User: What is the target?

Model: It is a FeoA-like domain-containing protein, from a family associated with ferrous iron transport.

User: Here is the target sequence: MELSKLQQGQEATIIGFDGLSNDVRKKLMVMGLLPNTPIKLIRFAPMGDPIQVEVRGVSIAVRANMAASILVEVK

And here is the starting design, a 77-residue minibinder: SNDEKAQQFLLKLFFKLIDGVLNDKELESKRKKIKLIKKVAEIIIRLASRRIRSRRRAERFKRQIREDAKYFIEELQ

Structure prediction before any mutation:
């Protein structure tokens, strides 16, 4: 499922990306958004964009359109 | 905790250095970029041994860095 579809407080594992150019994928990966990495949705900003997530103890703001292209698996 | 702050710092440093390797215009060779990614990972791993006090946390962190480096290398190929 898409990262953008997680609920507040929900945890998942990043499995990959959908339809992104190599440049955009590299940018997401150097932010810490790597396959096989646990991720937690912290909250949505008041306007619904960006989405705040936590990856390996680091809080990251992700644009909503980018979150729709990040694939996760909930366990 | 001090170990959590050390891990967060080293992780941010790791990704910043990798970003620099991936976007280096003077470094055209994929093979040279792969070599540098491995060196960056080794530097971060050595710093982790000195900065992360808990051996269990340090070993987990080092393992995660090695896995991250593999993904960046695969992305170049």
């Amino acid at each position: 499922m898409e990262l953008s579809k997680l609920q507040q407080g929900q945890e998942a594992t990043i499995i990959g990306f959908d339809g992104l150019s190599n440049d955009v994928r590299k940018k997401l990966m150097v932010m810490g958004l790597l396959p096989n990495t646990p991720i937690k949705l912290i909250r949505f900003a008041p306007m619904g964009d960006p989405i705040q997530v936590e990856v390996r103890g680091v809080s990251i703001a992700v644009r909503a359109n980018m979150a729709a292209s990040i694939l996760v698996e909930v366990k | 905790s001090n170990d959590e702050k050390a891990q967060q710092f080293l992780l941010k440093l790791f990704f910043k250095l990798i970003d620099g390797v991936l976007n280096d215009k003077e470094l055209e060779s994929k093979r040279k970029k792969i070599k540098l990614i491995k060196k960056v990972a080794e530097i971060i791993i050595r710093l982790a041994s000195r900065r992360i006090r808990s051996r269990r946390r340090a070993e987990r962190f080092k393992r995660q860095i090695r896995e991250d480096a593999k993904y960046f290398i695969e992305e170049l190929q």

Where does it sit?

Model: The target site combines a helix bearing Arg25, Lys26, Met29 and Val30, a stretch from Gly32 through Leu34, Pro35, Asn36 and Thr37, and a loop where Arg56 and Gly57 lead into Val58. The binder faces it with helices 1 and 3. All structures and binding effects here are computed by prediction, not measured.

User: How would you rate F72R as a change to the binder?

Model: Very harmful, the prediction says. Phe72, on binder helix 3, rests against the target's Met29, Val30 and Leu34, whereas the arginine mutant has no reliable docked position. A charged group probably suits that greasy patch poorly.

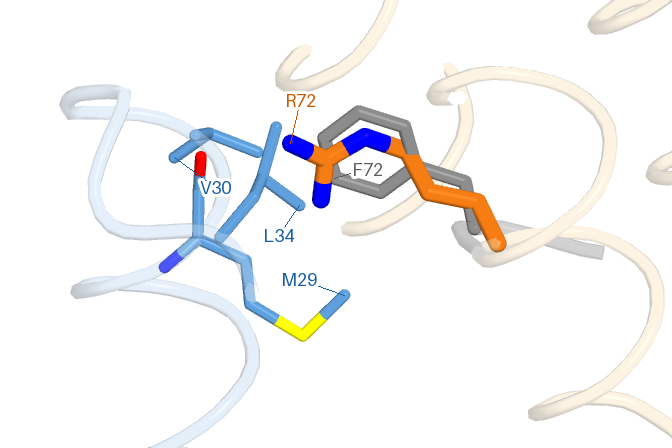
F72R is overlaid on the parent's pose near Met29, Val30 and Leu34, with the old side chain gray, the new one orange and target residues blue. The close-ups each come from a single predicted structure, whose polar contacts are dashed; some don't hold up in repeat predictions, and the text doesn't count them.

User: Does the binder attach better after L17K, R53K and Y71A?

Model: No, it is predicted to attach about as before. Binder positions 17, in helix 1, and 53, in a loop, make no lasting target contact in either form. Tyr71 on helix 3 leans on the target's Pro35, while alanine only grazes Met29 and Leu34, so the tyrosine ring seems dispensable.

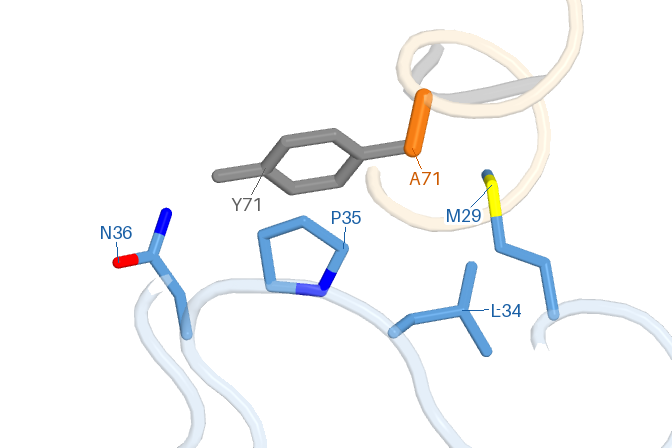
Y71A is shown with target residues Met29, Leu34, Pro35 and Asn36.

User: If we swap in I18L and E75R, does the binder hold on differently?

Model: Yes, it is expected to lose much of its hold. Ile18 on binder helix 1 only brushes the target's Val30, while Glu75 on helix 3 forms a salt bridge with the target's Arg25 and lies against Met29. The mutant has no trustworthy placement. Putting arginine opposite arginine is the likelier cause, though the mutations aren't separated.

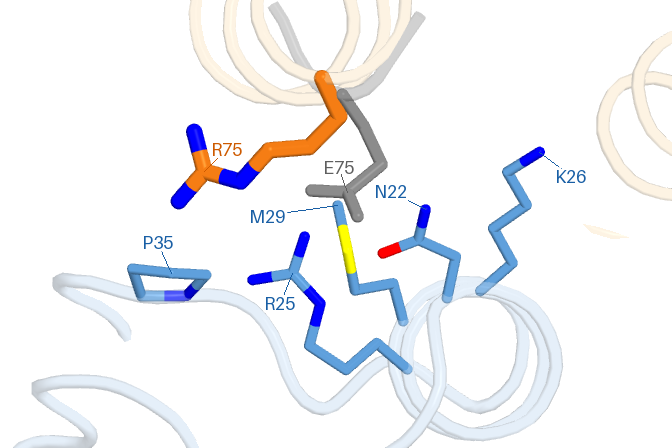
E75R is overlaid on the parent's pose near target residues Arg25, Lys26 and Met29.

User: I need a binder at least as good as the parent sequence. Does L11F clear that bar?

Model: Yes, it matches the parent in predicted binding. Either side chain, on binder helix 1, lies against the target's Arg56. The binder's Phe15 now also reaches Arg56 and its Tyr71 reaches Leu34, but its Gln8 loses a hydrogen bond to the target's Gly57 backbone. These shifts may cancel, and the starting design remains the parent.

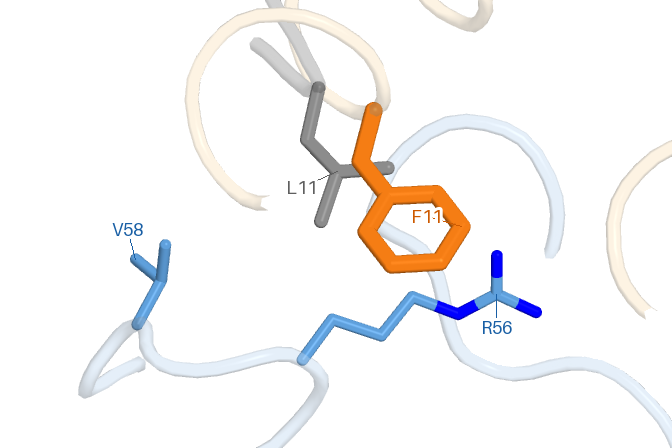
L11F is shown with target residues Arg56 and Val58.

User: What consequence do D19N, I65V and F72N have?

Model: Predicted binding becomes much weaker. In the parent, the binder's Asp19 touches the target's Val30, Ile65 skims Arg56, and Phe72 covers the hydrophobic patch. No dependable complex emerges for the mutant. Losing the Phe72 ring would fit the F72R result, but the other mutations could contribute.

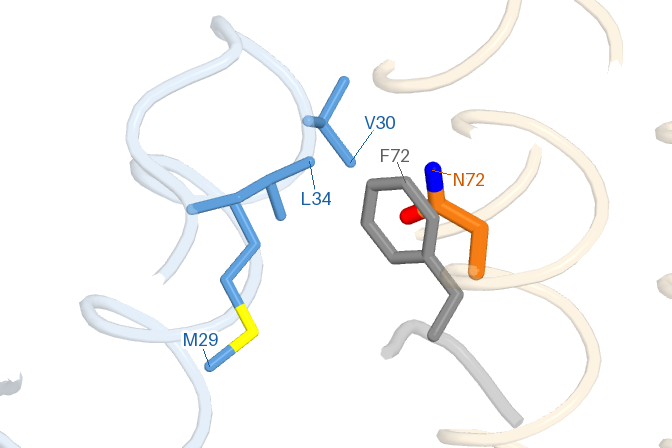
F72N is shown with target residues Met29, Val30 and Leu34.

User: How does L11W rate?

Model: Harmful to binding, most likely. Tryptophan lies against the target's Arg56 as leucine does, and the binder's Phe15 and Tyr71 make the same additions seen with L11F. The contacts don't explain the decline; the larger ring may be an awkward fit.

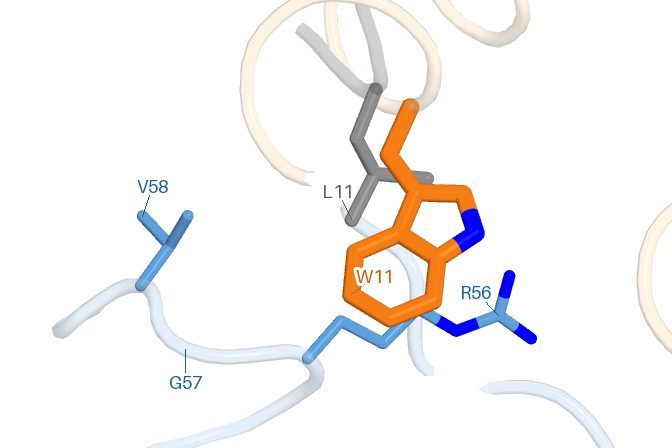
L11W is shown with target residues Arg56, Gly57 and Val58.

User: Is attachment better with F15N and E75D?

Model: No, it is predicted to be far poorer, with no convincing bound arrangement. Phe15 on binder helix 1 normally covers the target's Val30, Gly32 and Leu34, which a small polar asparagine would do badly. Aspartate also shortens the binder's reach toward the target's Arg25. Either or both could be responsible.

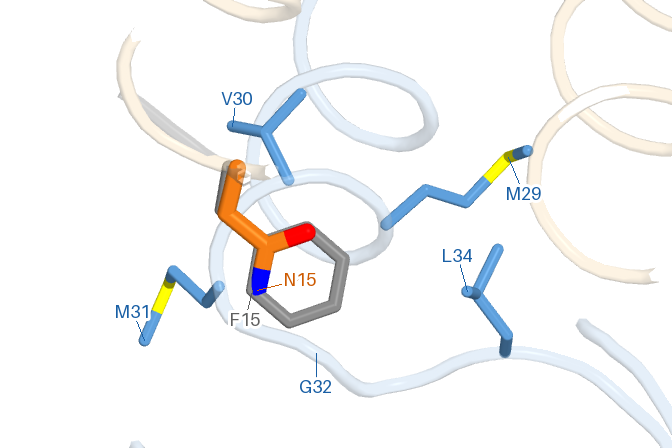
F15N is shown with target residues including Val30, Gly32 and Leu34.

User: Does the hold change with L11F, E67N and I73V together?

Model: Yes, the modelled hold improves, and this mutant becomes the parent sequence. The binder's Phe11 stays against the target's Arg56, which Phe15 now reaches and Gln64 leaves, while Tyr71 gains the target's Leu34. On helix 3, Asn67 lightly touches the target's Asn36, where glutamate had no stable contact, and position 73 stays off the interface. Since L11F alone is neutral, the gain seems to need one or both of its companions.

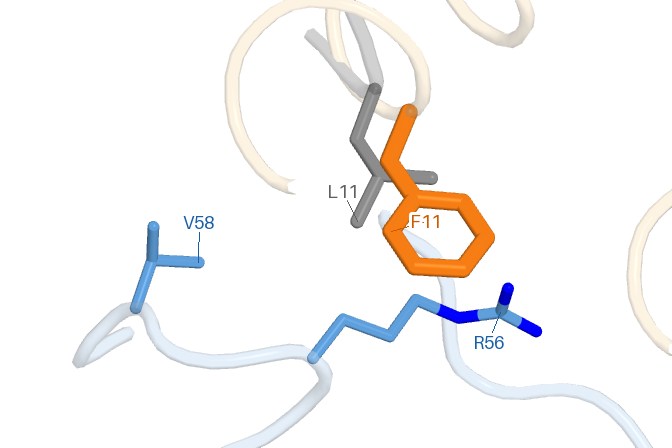
L11F is shown beside the target's Arg56 and Val58.

User: Is K12L at least as good as this new parent?

Model: Yes, it is computed to be level, and the parent stays. Lys12 on binder helix 1 touches the target's Val58 in the starting design, but by now neither lysine nor leucine keeps a target contact. A new hydrogen bond from the binder's Tyr71 to the target's Asn36 brings no evident benefit.

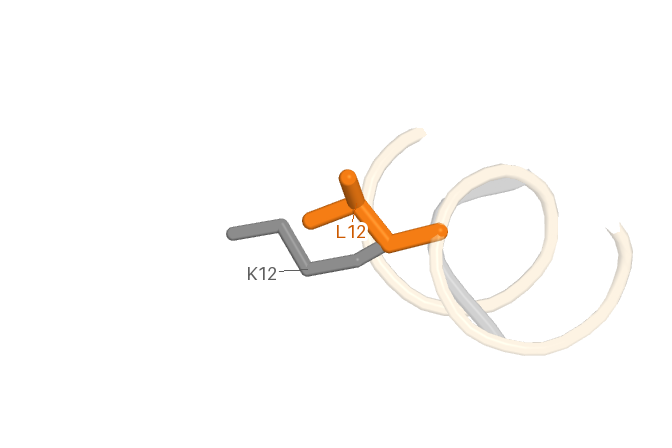
K12L is shown with no target residue near enough to draw.

User: What does Y71D do to binding?

Model: Predicted binding is essentially unchanged, so the parent stays. The binder's Tyr71 lies on the target's Leu34 and Pro35, and aspartate keeps only Leu34, while the binder's Glu75 gains contact with the target's Lys26. Position 71 apparently tolerates even a small charged residue.

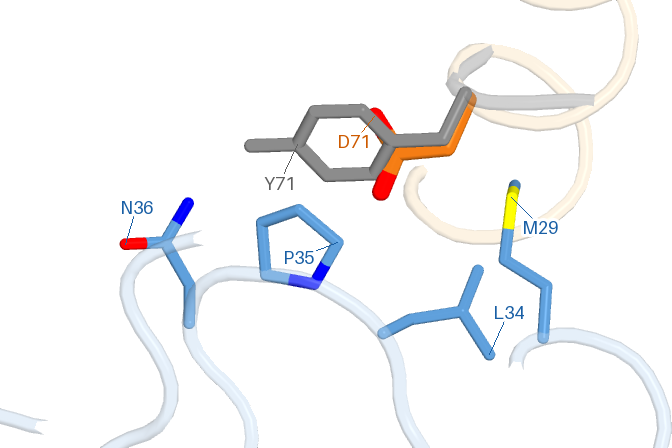
Y71D is shown with target residues Met29, Leu34, Pro35 and Asn36.

User: How do you rate Q64N, Y71W and E75Q together?

Model: Very harmful, by the prediction. The binder's Asn64 settles against the target's Arg56, which glutamine only skims, and Trp71 adds Met29 to its Leu34 and Pro35 contacts. Helix 1 contacts shift too: Phe11 gains the target's Gly32, Val55 and Val58, while Gln8 leaves Gly57 and Phe15 leaves Arg56. The binder's Gln75 loses both the salt bridge to Arg25 and the contact with Met29. That loss is a plausible cause, though it isn't isolated.

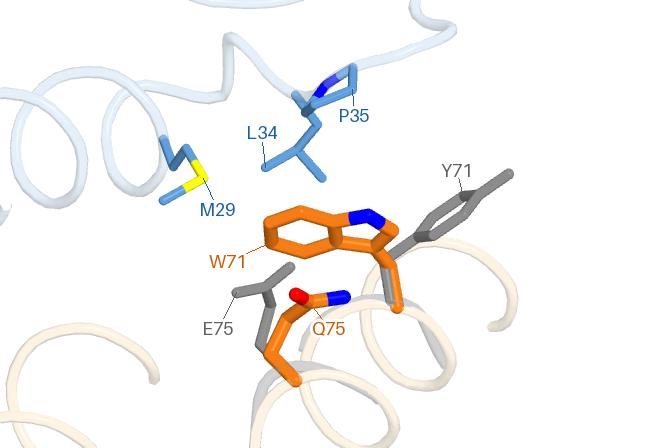
Y71W and E75Q are shown near the target's Met29, Leu34 and Pro35, with the old binder overlaid on the new pose.

User: Does the binder attach better with Y71W alone?

Model: Yes, it is predicted to attach better, and this becomes the parent sequence. Tryptophan covers the target's Leu34 and Pro35 as tyrosine does, but new hydrogen bonds appear nearby. The binder's Gln64 bonds to the target's Thr37 and Asn36 backbone, and its Asn67 to the Pro35 backbone. The ring may seat helix 3 more favorably. The previous decline therefore points to Q64N, E75Q or the combination.

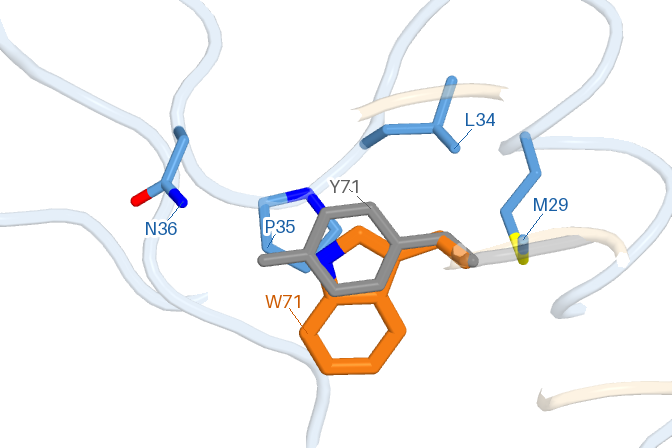
Y71W is shown with target residues Met29, Leu34, Pro35 and Asn36.

User: If we swap in D68Y, is the hold any different?

Model: Yes, the predicted hold weakens greatly. Asp68 on binder helix 3 touches the target's Leu34 and forms a salt bridge with Arg56. Tyrosine keeps Leu34 and hydrogen-bonds to Thr37 and Arg56, but the charge pairing disappears, along with those hydrogen bonds from the binder's Gln64 and Asn67. A compact acid seems to fit here much better than a bulky neutral ring.

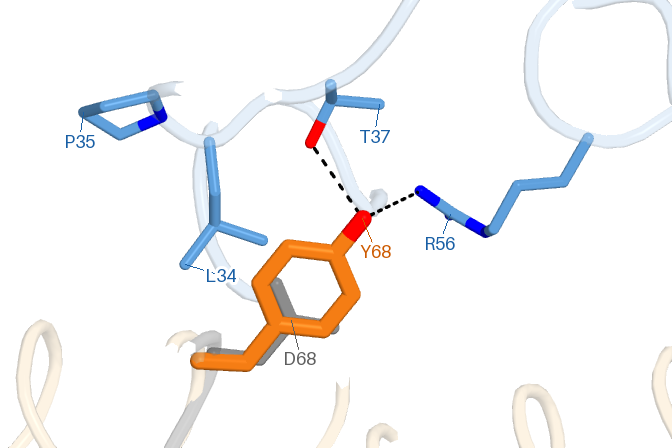
D68Y is shown with target residues Leu34, Pro35, Thr37 and Arg56.

User: Does a mutant with Q8R and W71H measure up to the parent?

Model: Yes, it surpasses it in predicted binding and becomes the parent sequence. Arg8 on binder helix 1 lies along the target's Gly57 and Val58, giving up glutamine's hydrogen bond to the Gly57 backbone. The binder's His71 retains tryptophan's contacts with Leu34 and Pro35. These contacts don't explain the gain, and neither mutation can be credited alone.

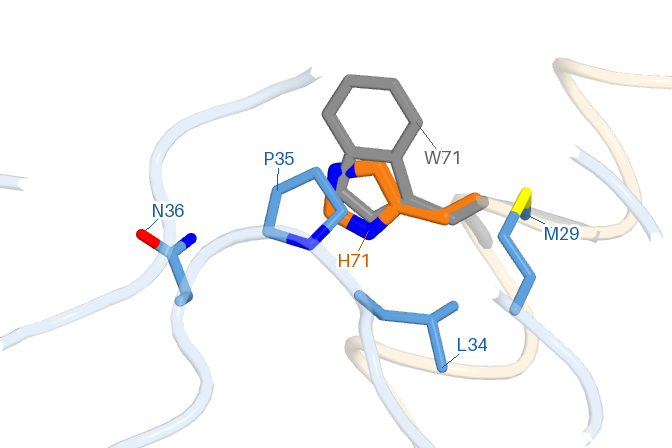
W71H is shown with target residues Met29, Leu34, Pro35 and Asn36.

User: What follows from E75K?

Model: Binding is expected to become much weaker. The binder's Glu75 lies against the target's Arg25, Lys26 and Met29, pairing its charge with Arg25, whereas the lysine mutant finds no credible docking. This single mutation shows the position matters, probably because a positive side chain is repelled by those basic neighbors.

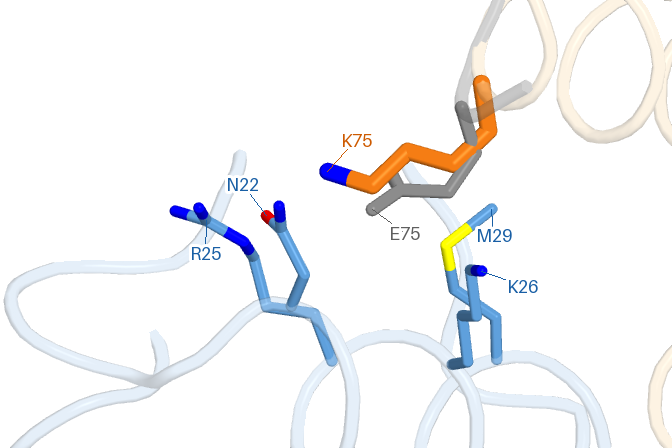
E75K is shown with target residues Asn22, Arg25, Lys26 and Met29.

User: What is your rating of I18H with E75D?

Model: Most likely very harmful to binding. The binder's Asp75 keeps the salt bridge to the target's Arg25 and still touches Lys26 and Met29. His18 grazes the target's Val30, where isoleucine has no persistent contact, and the binder's Asp19 and Phe72 both lose Val30. Histidine may disturb that packing, or the shorter acid may pull the binder out of position. Keeping the salt bridge is evidently not enough.

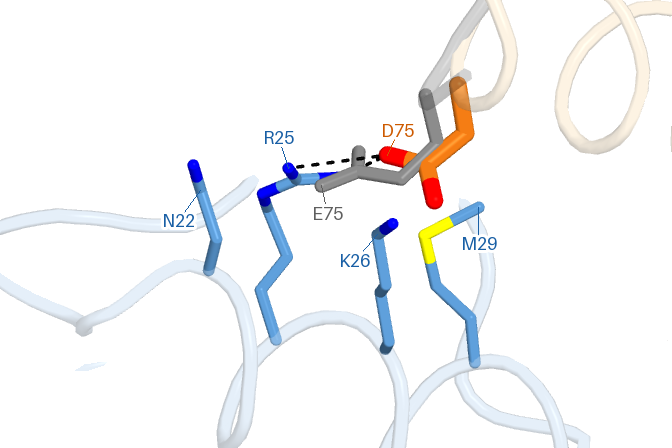
E75D is shown with target residues Asn22, Arg25, Lys26 and Met29.

User: Does F11N improve attachment?

Model: No, predicted attachment is about the same, and the parent stays. Asparagine keeps phenylalanine's contact with the target's Arg56 and adds a hydrogen bond to it. The binder's Gln64 gains contact with Arg56 but loses its bond to the Asn36 backbone. Binder position 11 apparently needn't be hydrophobic.

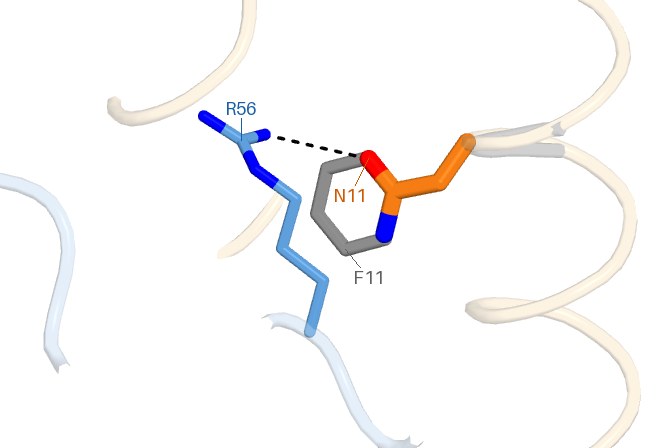
F11N is shown with the target's Arg56.

User: Which design is best overall?

Model: The one carrying Q8R, L11F, E67N, Y71H and I73V. It has a confidently modelled interface and is predicted to bind far better than the start. Its sequence is: SNDEKAQRFLFKLFFKLIDGVLNDKELESKRKKIKLIKKVAEIIIRLASRRIRSRRRAERFKRQIRNDAKHFVEELQ

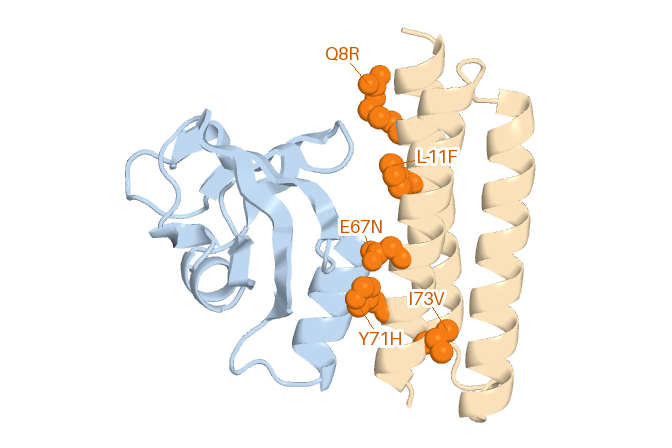
The final complex is shown with the target pale blue, the binder pale orange and side chains that differ from the start as orange spheres.

User: So what does this target want from a binder?

Model: The predictions favor a hydrophobic center flanked by acids. The binder's Phe15 and Phe72 cover the target patch around Met29, Val30 and Leu34, though only Phe72 is changed in isolation. The binder's Asp68 pairs with the target's Arg56, and its Glu75 with Arg25. Every mutant that replaces any of these fares much worse.

Around that core, the best design uses amides at binder positions 64 and 67 to hydrogen-bond with the target's Pro35 to Thr37 stretch. Position 71 is tolerant, with tryptophan helping by itself and histidine doing better still when accompanied by Arg8. Position 11 accepts leucine, phenylalanine or asparagine.

The predictions argue against polar or charged replacements for the central phenylalanines, a positive charge at 75, a bulky neutral ring at 68 and tryptophan at 11.